# Shaping a minibinder against a Clostridium DUF2247 protein

A tyrosine on one of the target's helices offers a binder both a broad aromatic ring and a hydroxyl for hydrogen bonding. The target is a DUF2247 family protein from Clostridium, possibly a single domain of it, and the design is a 74-residue minibinder. All structures and effects described here are computed, and none has been confirmed by experiment.

Target sequence: MIEFKQFRKNKISINWTTIIIGWYGPGKFIRQLNEKDIINYAINLIVNDDNQQEEVLMLASCTEKDCCEIEELINKLANKEKVNKEIEERKWQVILLMNLLNNLNNSPTYGLIEITEFWEKFSYPENSPHVVQGLKNSISPFEYYSKENFVIIINMHKQWIKSQLEELNKI

Starting binder: LLEYLLEFARSRVEAGVAAGETDYAALKLRILLRVRDRIEDYRRRYGGISPEEAQDQLHQAAVATWDTWNRLTS

Predicted complex (target, then binder):
Amino acid sequence: MIEFKQFRKNKISINWTTIIIGWYGPGKFIRQLNEKDIINYAINLIVNDDNQQEEVLMLASCTEKDCCEIEELINKLANKEKVNKEIEERKWQVILLMNLLNNLNNSPTYGLIEITEFWEKFSYPENSPHVVQGLKNSISPFEYYSKENFVIIINMHKQWIKSQLEELNKI
Amino acid sequence: LLEYLLEFARSRVEAGVAAGETDYAALKLRILLRVRDRIEDYRRRYGGISPEEAQDQLHQAAVATWDTWNRLTS
């Protein structure tokens, strides 16, 4: 589960397409947002600007038991948006990857498998910084799972995050 | 534990190759996730494996997976 404060901390904008991706679960991840998260987001929108769409007002009036109505309302709101869904998914990739790296196992084989599992959940997108042992390369496990390569891969991911945050902050 | 993990890894590679698997990276990841889970389950239940031993066992399973794949597909 990802809290909206992580988006604010990194200056990543949220729209209803961002929210619906988190509701269903980005890539192969489980859902990241629950009913309470959606209701509180809608209430905060109204608190900050009382001129809101009808669906936002209806969301703010929902309870956590109204899962079907909440789902219907966020779909209506997201369907009105004309945004790039690949960019919205990338927001989740960046946030989830930051959390992974902050909690990453320090053992090279364990840590590299965790990073590889992360990117597998997005079906190894072409813009990924990750090098997977045996995928389009002949790197042996001895070389790949070394401490030296682990550090290199972590640094590649940190640089990728920095670059993505710069791009996402411009939009 | 180690000998069991290595036989598990080899067996899963053999089964995958026999079934016509061509995606080594996908097969390897599935195997290594299962090996990791078994190491961690053992550590939780019995507590007798250090982090360094766990790392070594998972690494050896990765080597066994690679060697077995190359032997069967060469």
């Amino acid at each position: 589960m990802i809290e909206f404060k992580q988006f604010r901390k990194n200056k990543i904008s949220i729209n209803w397409t961002t929210i619906i991706i988190g509701w269903y679960g980005p890539g192969k991840f489980i859902r990241q947002l629950n009913e309470k998260d959606i209701i509180n987001y809608a209430i905060n929108l109204i608190v900050n600007d009382d001129n809101q769409q009808e669906e936002v007002l209806m969301l703010a009036s929902c309870t956590e038991k109204d899962c079907c109505e909440i789902e219907e309302l966020i779909n209506k709101l997201a369907n009105k948006e004309k945004v790039n869904k690949e960019i919205e998914e990338r927001k989740w990739q960046v946030i989830l990857l930051m959390n992974l790296l902050n909690n990453l196992n320090n053992s090279p084989t364990y840590g590299l498998i965790e990073i590889t599992e992360f990117w597998e959940k997005f079906s190894y997108p072409e813009n990924s910084p990750h090098v997977v042992q045996g995928l389009k390369n002949s790197i042996s496990p001895f070389e790949y799972y070394s401490k030296e390569n682990f550090v290199i891969i972590i640094n590649m991911h940190k640089q990728w995050i920095k670059s993505q945050l710069e791009e996402l902050n411009k939009i | 534990l180690l000998e069991y993990l290595l036989e598990f890894a080899r067996s899963r590679v053999e089964a995958g190759v026999a079934a016509g698997e061509t995606d080594y990276a996908a097969l390897k990841l599935r195997i290594l996730l299962r090996v990791r889970d078994r190491i961690e389950d053992y550590r939780r239940r019995y507590g007798g494996i250090s982090p360094e031993e766990a790392q070594d066992q998972l690494h050896q399973a990765a080597v066994a997976t690679w060697d077995t794949w190359n032997r069967l597909t060469s």

That tyrosine, Y110, shares its helix with T109, I113, T116, E117 and E120. The site extends across a loop bearing Q133 to a helix bearing P141, F142 and Y145. The binder meets this surface with its second and third helices. Each round modifies the incumbent, the best design so far, and is judged against it.

## Round 1: L58Y

Binder L58, on helix 3, rests against target T109, Y110 and I113. Its replacement by tyrosine is predicted to be strongly deleterious. The ring keeps those partners and reaches target Y145, but binder R36 loses its salt bridge to E117, L32 leaves I113 and A54 leaves Y110. The extra bulk probably unsettles the surrounding fit.

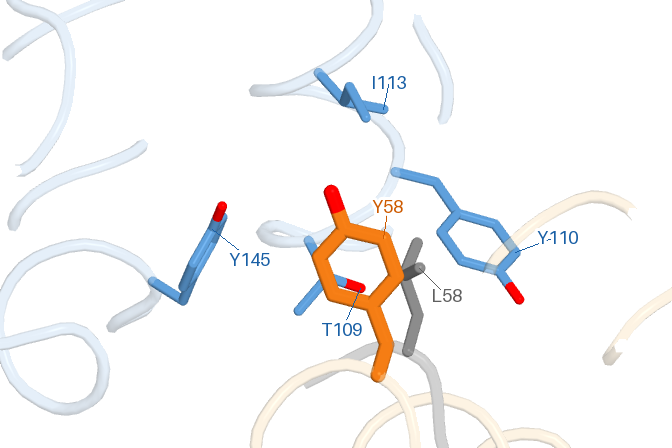
L58Y beside target T109, Y110, I113 and Y145, with the old side chain gray, the new one orange and target residues blue. Throughout, dashed lines are the polar contacts of just the one model drawn; the discussion ignores those that don't recur across predictions.

## Round 2: L33K

On binder helix 2, L33 lies against target E117. Lysine here is predicted to be deleterious. It still touches E117 but forms no salt bridge, so the binder may be giving up a useful nonpolar surface for a charge that goes unpaired.

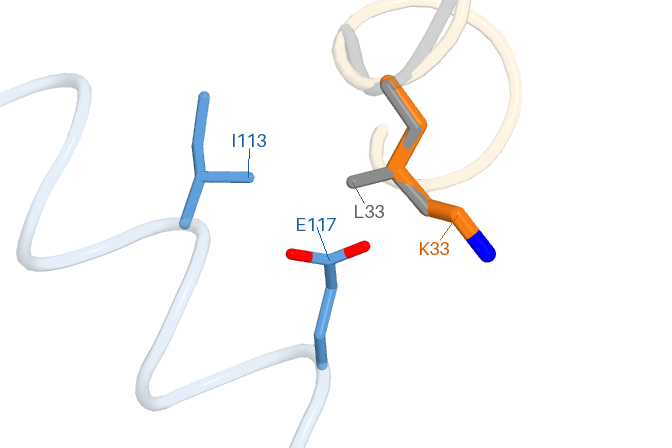
L33K with target I113 and E117.

## Round 3: L32F

The neighbouring binder residue, L32, contacts target I113. The prediction for phenylalanine is strongly deleterious. The I113 contact survives, while binder L29 shifts from T116 toward E117 and small contacts appear elsewhere. These changes explain little, though a rigid ring may fit against isoleucine less well than leucine does.

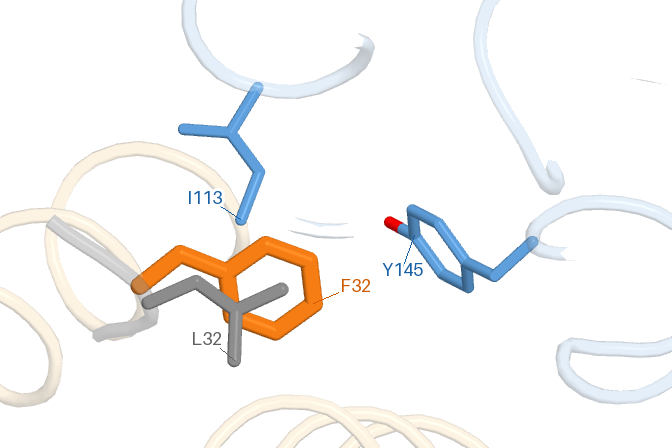
L32F with target I113 and Y145.

## Round 4: Q55Y

Binder Q55, on helix 3, touches target S107 and T109 and hydrogen bonds to the backbone and side chain of T109. A tyrosine replacement is predicted to be neutral, and the incumbent stays. The hydrogen bonds disappear, and the ring lies against S107 and Y110, which binder A54 no longer touches. Aromatic contact plausibly makes up for the lost polar interactions.

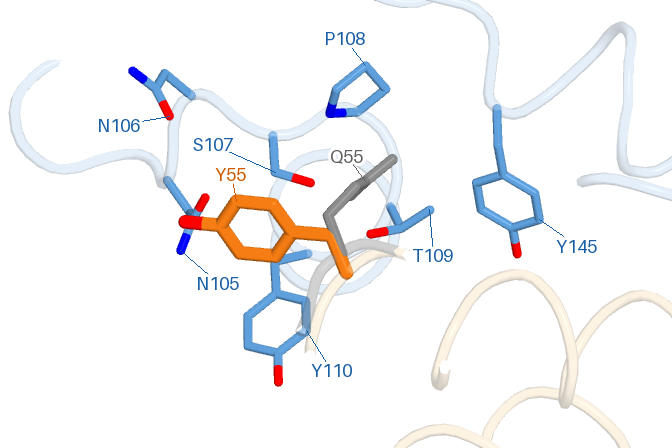
Q55Y with target N105 through Y110 and Y145.

## Round 5: P51D

Binder P51, early in helix 3, only grazes target S107. Aspartate is predicted to be beneficial and enters the incumbent. Its contact with S107 is just as faint, so the interface does not explain the gain. Aspartate often suits the start of a helix, and the effect may lie within the binder.

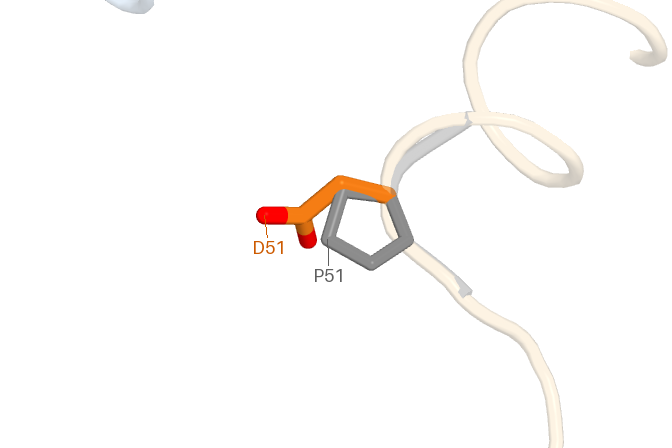
P51D, with no target residue near enough to be drawn.

## Round 6: L33R and H59E

Binder L33 faces target E117, while H59, on helix 3, lies against target F142 and Y145 in the incumbent. Together, these replacements are predicted to be strongly deleterious. R33 does form a salt bridge with E117, but E59 merely brushes T109, P141 and F142, and binder Q55 loses its hydrogen bonds to T109. A carboxylate seems ill suited to this largely nonpolar patch, although the loss cannot be assigned to either replacement alone.

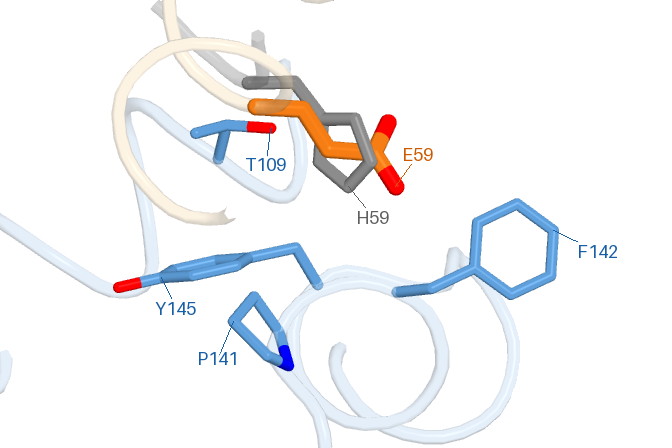
H59E with target T109, P141, F142 and Y145.

## Round 7: L58V

Valine shortens the binder leucine that meets target T109, Y110 and I113. The predicted effect is strongly deleterious. V58 falls short of I113, and the R36 salt bridge, the A54 contact with Y110 and a Q55 hydrogen bond to T109 are also lost. Valine probably underfills the space that tyrosine crowds, and it is also less favorable in a helix.

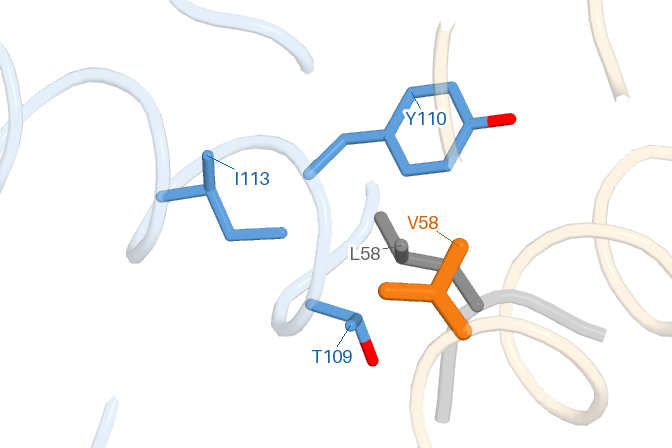
L58V with target T109, Y110 and I113.

## Round 8: K28W

From binder helix 2, K28 hydrogen bonds to the backbone and side chain of target Q133. Tryptophan is predicted to be neutral and is not retained. It keeps the backbone bond and spreads over T116, V132 and Q133, but binder Y24 loses its hold on Q133 and G134. The new contacts appear to offset the lost ones.

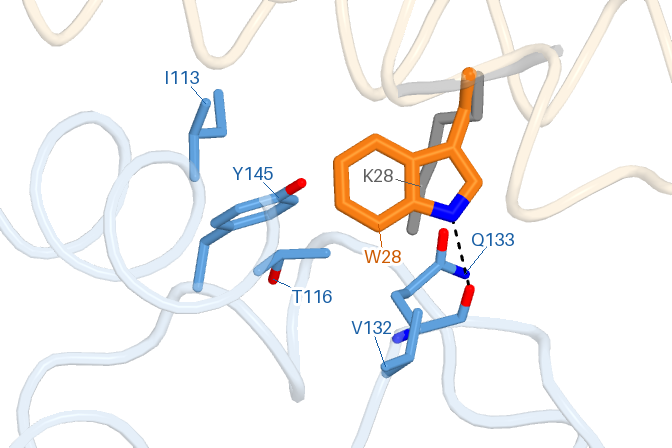
K28W with target I113, T116, V132, Q133 and Y145.

## Round 9: L58A

Alanine reduces binder L58, the partner of target T109, Y110 and I113, to a methyl group. This replacement is predicted to be strongly deleterious. The variant cannot be placed reliably on the target, so its contacts are unknown, but the result is consistent with a need for leucine's volume.

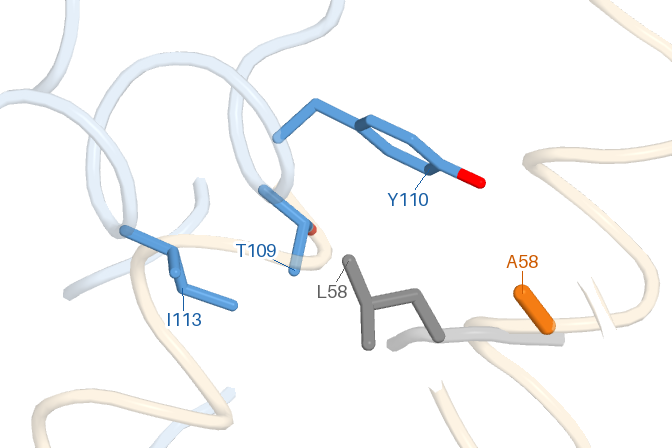
L58A laid onto the earlier design's pose, with target T109, Y110 and I113.

## Round 10: A62L

One helical turn along, binder A62 sits against target Y145. Leucine in its place is predicted to be strongly deleterious, and again no trustworthy arrangement of the complex emerges. A likely reading is that helix 3 approaches Y145 too closely to admit a larger side chain.

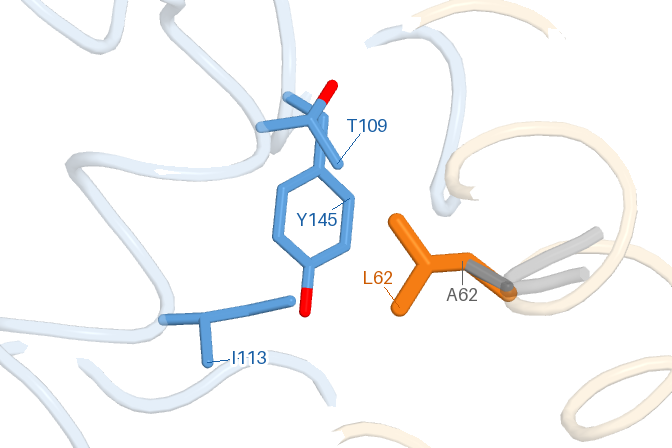
A62L with target T109, I113 and Y145.

## Round 11: L29T

Binder L29, on helix 2, covers target T116 and E120. Threonine is predicted to be strongly deleterious. It makes only glancing contact with T116 and Y124, and nearby, binder Y24 and K28 each lose part of their hold on Q133. A short polar side chain probably cannot span this gap, which may loosen the adjoining loop contacts.

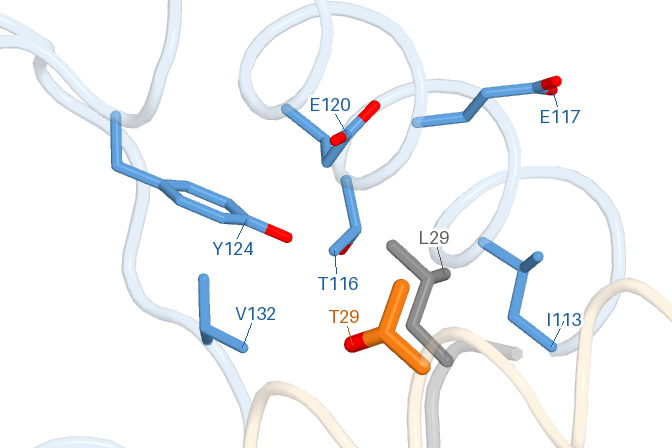
L29T with target I113, T116, E117, E120, Y124 and V132.

## Round 12: D56E

Binder D56 lies on helix 3 and has no consistent partner on the target. Lengthening it to glutamate is predicted to be beneficial, and E56 joins D51 in the incumbent. E56 also stays clear of the target, although binder W66 now reaches S138. Glutamate favors mid-helix positions more than aspartate does, so a steadier helix is a possible, unproven cause.

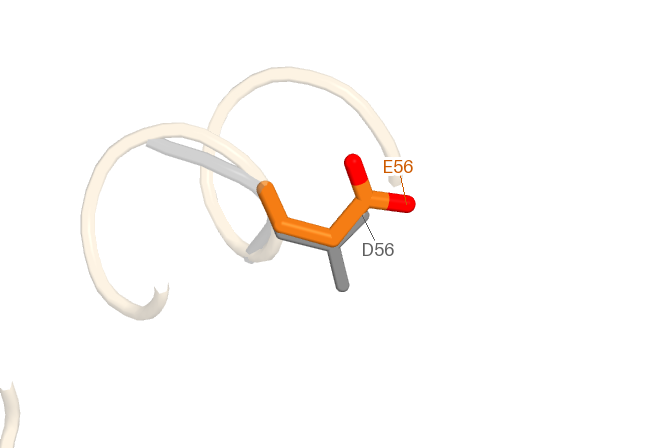
D56E, with no target residue within drawing range.

## Round 13: L58A

The alanine replacement is now made in the incumbent carrying E56, where binder L58 still contacts target T109, Y110 and I113. Once more it is predicted to be strongly deleterious. This time the complex can be modelled: A58 touches T109 and Y110 but misses I113, while binder A54 leaves Y110 and W66 leaves S138. As with valine, an underfilled interface is the likely cause.

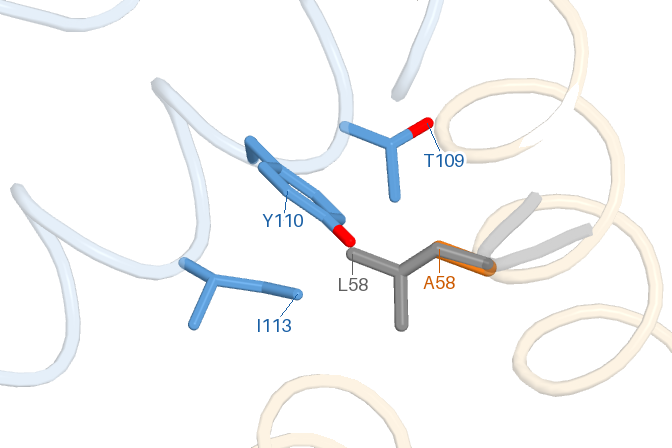
L58A with target T109, Y110 and I113.

## Round 14: Q55I and A62G

Binder Q55 hydrogen bonds to target T109 and touches S107, while A62 meets target Y145. The pair of replacements is predicted to be strongly deleterious and leaves the binder's placement uncertain. Isoleucine offers neither a polar group nor a ring, and glycine removes a methyl group and tends to weaken helices. Either or both could be responsible.

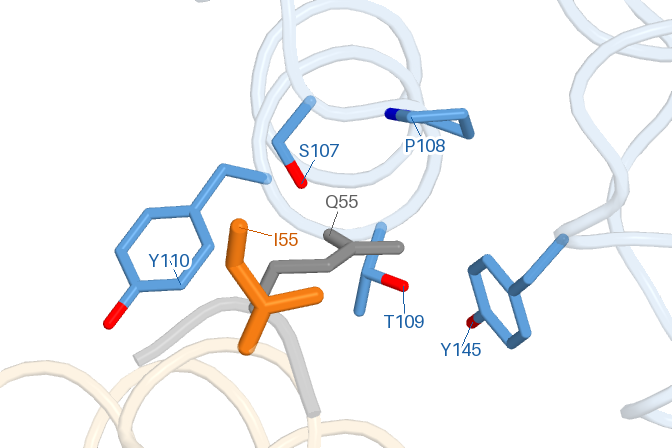
Q55I with target S107, P108, T109, Y110 and Y145.

## Round 15: Q55N and H59Y

In the incumbent, binder Q55 engages target S107 and T109, and H59 contacts only Y145. The combination is predicted to be beneficial, and both replacements are carried forward. N55 hydrogen bonds to the backbone of T109 and Y110, Y59 lies across T109, P141, F142 and Y145, and binder V63 gains contact with P141.

The shorter amide seems well placed for the exposed backbone at the start of the target helix, and the larger ring suits a patch of proline and aromatic residues. Their separate contributions remain unknown.

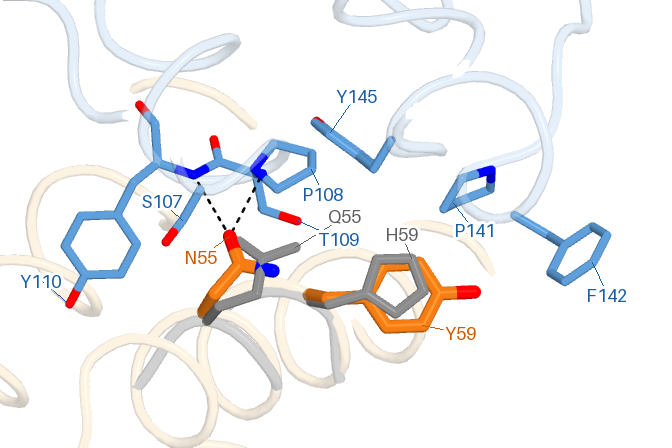
Q55N and H59Y with target S107 through Y110, P141, F142 and Y145.

## Round 16: T22V and N55D

Binder T22 sits in a loop with no lasting target contact, while N55 touches target S107 and T109 and bonds to the backbone of T109 and Y110. Jointly, the replacements are predicted to be neutral, so neither is kept. V22 remains away from the target. D55 preserves the backbone bonds and adds one to the T109 side chain, while binder V63 loses P141. Aspartate can apparently fill asparagine's role, though opposing effects of the two replacements cannot be excluded.

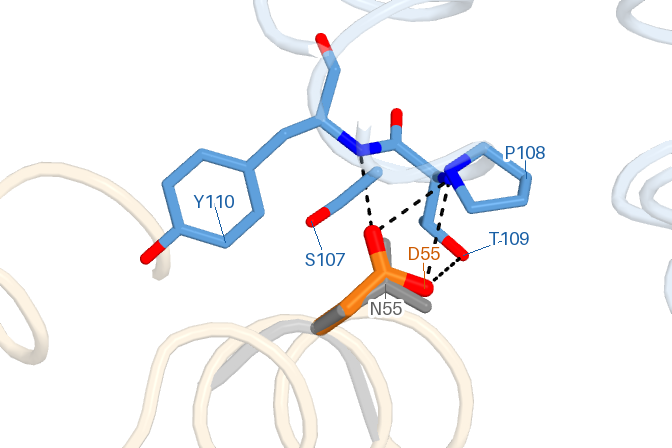
N55D with target S107, P108, T109 and Y110.

## The resulting design

The best design is the incumbent from round 15, carrying P51D, Q55N, D56E and H59Y. Its interface is modelled with confidence, and the replacements together are predicted to be strongly beneficial relative to the start.

Final binder: LLEYLLEFARSRVEAGVAAGETDYAALKLRILLRVRDRIEDYRRRYGGISDEEANEQLYQAAVATWDTWNRLTS

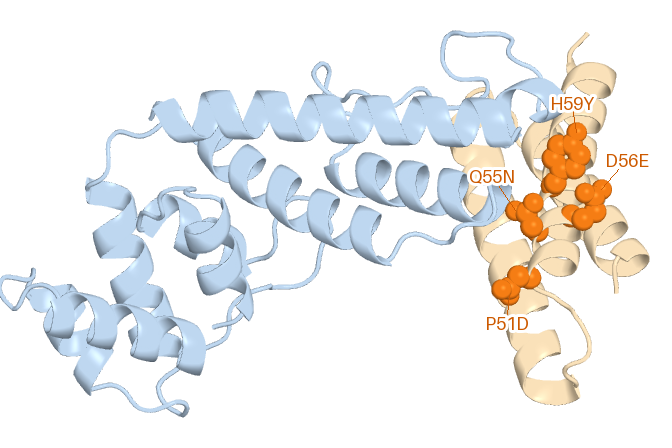
The final complex, with the target pale blue, the binder pale orange and side chains that differ from the start as orange spheres.

## What the target asks of a binder

The predictions favor leucines at binder positions 29, 32, 33 and 58, set along the target helix from T109 to E120. Position 58 is the most thoroughly tested, and both larger and smaller side chains fare much worse there. Alanine is favored at 62, close against target Y145. Binder Y24 and K28 hold target Q133, R36 pairs with E117, E40 bonds to Y110 and W66 covers P141, although of these only K28 is varied.

At binder position 55, the favored design presents a short hydrogen-bonding side chain to the T109 and Y110 backbone, together with a tyrosine at 59 over P141, F142 and Y145. Away from direct contact, aspartate at 51 and glutamate at 56 are favored, perhaps for the sake of the binder's own helix.

The predictions argue against added bulk at 32, 58 and 62, shorter side chains at 29 and 58, and a positive charge at 33 merely because target E117 is near. On this surface, a close fit appears to matter more than an extra contact or salt bridge.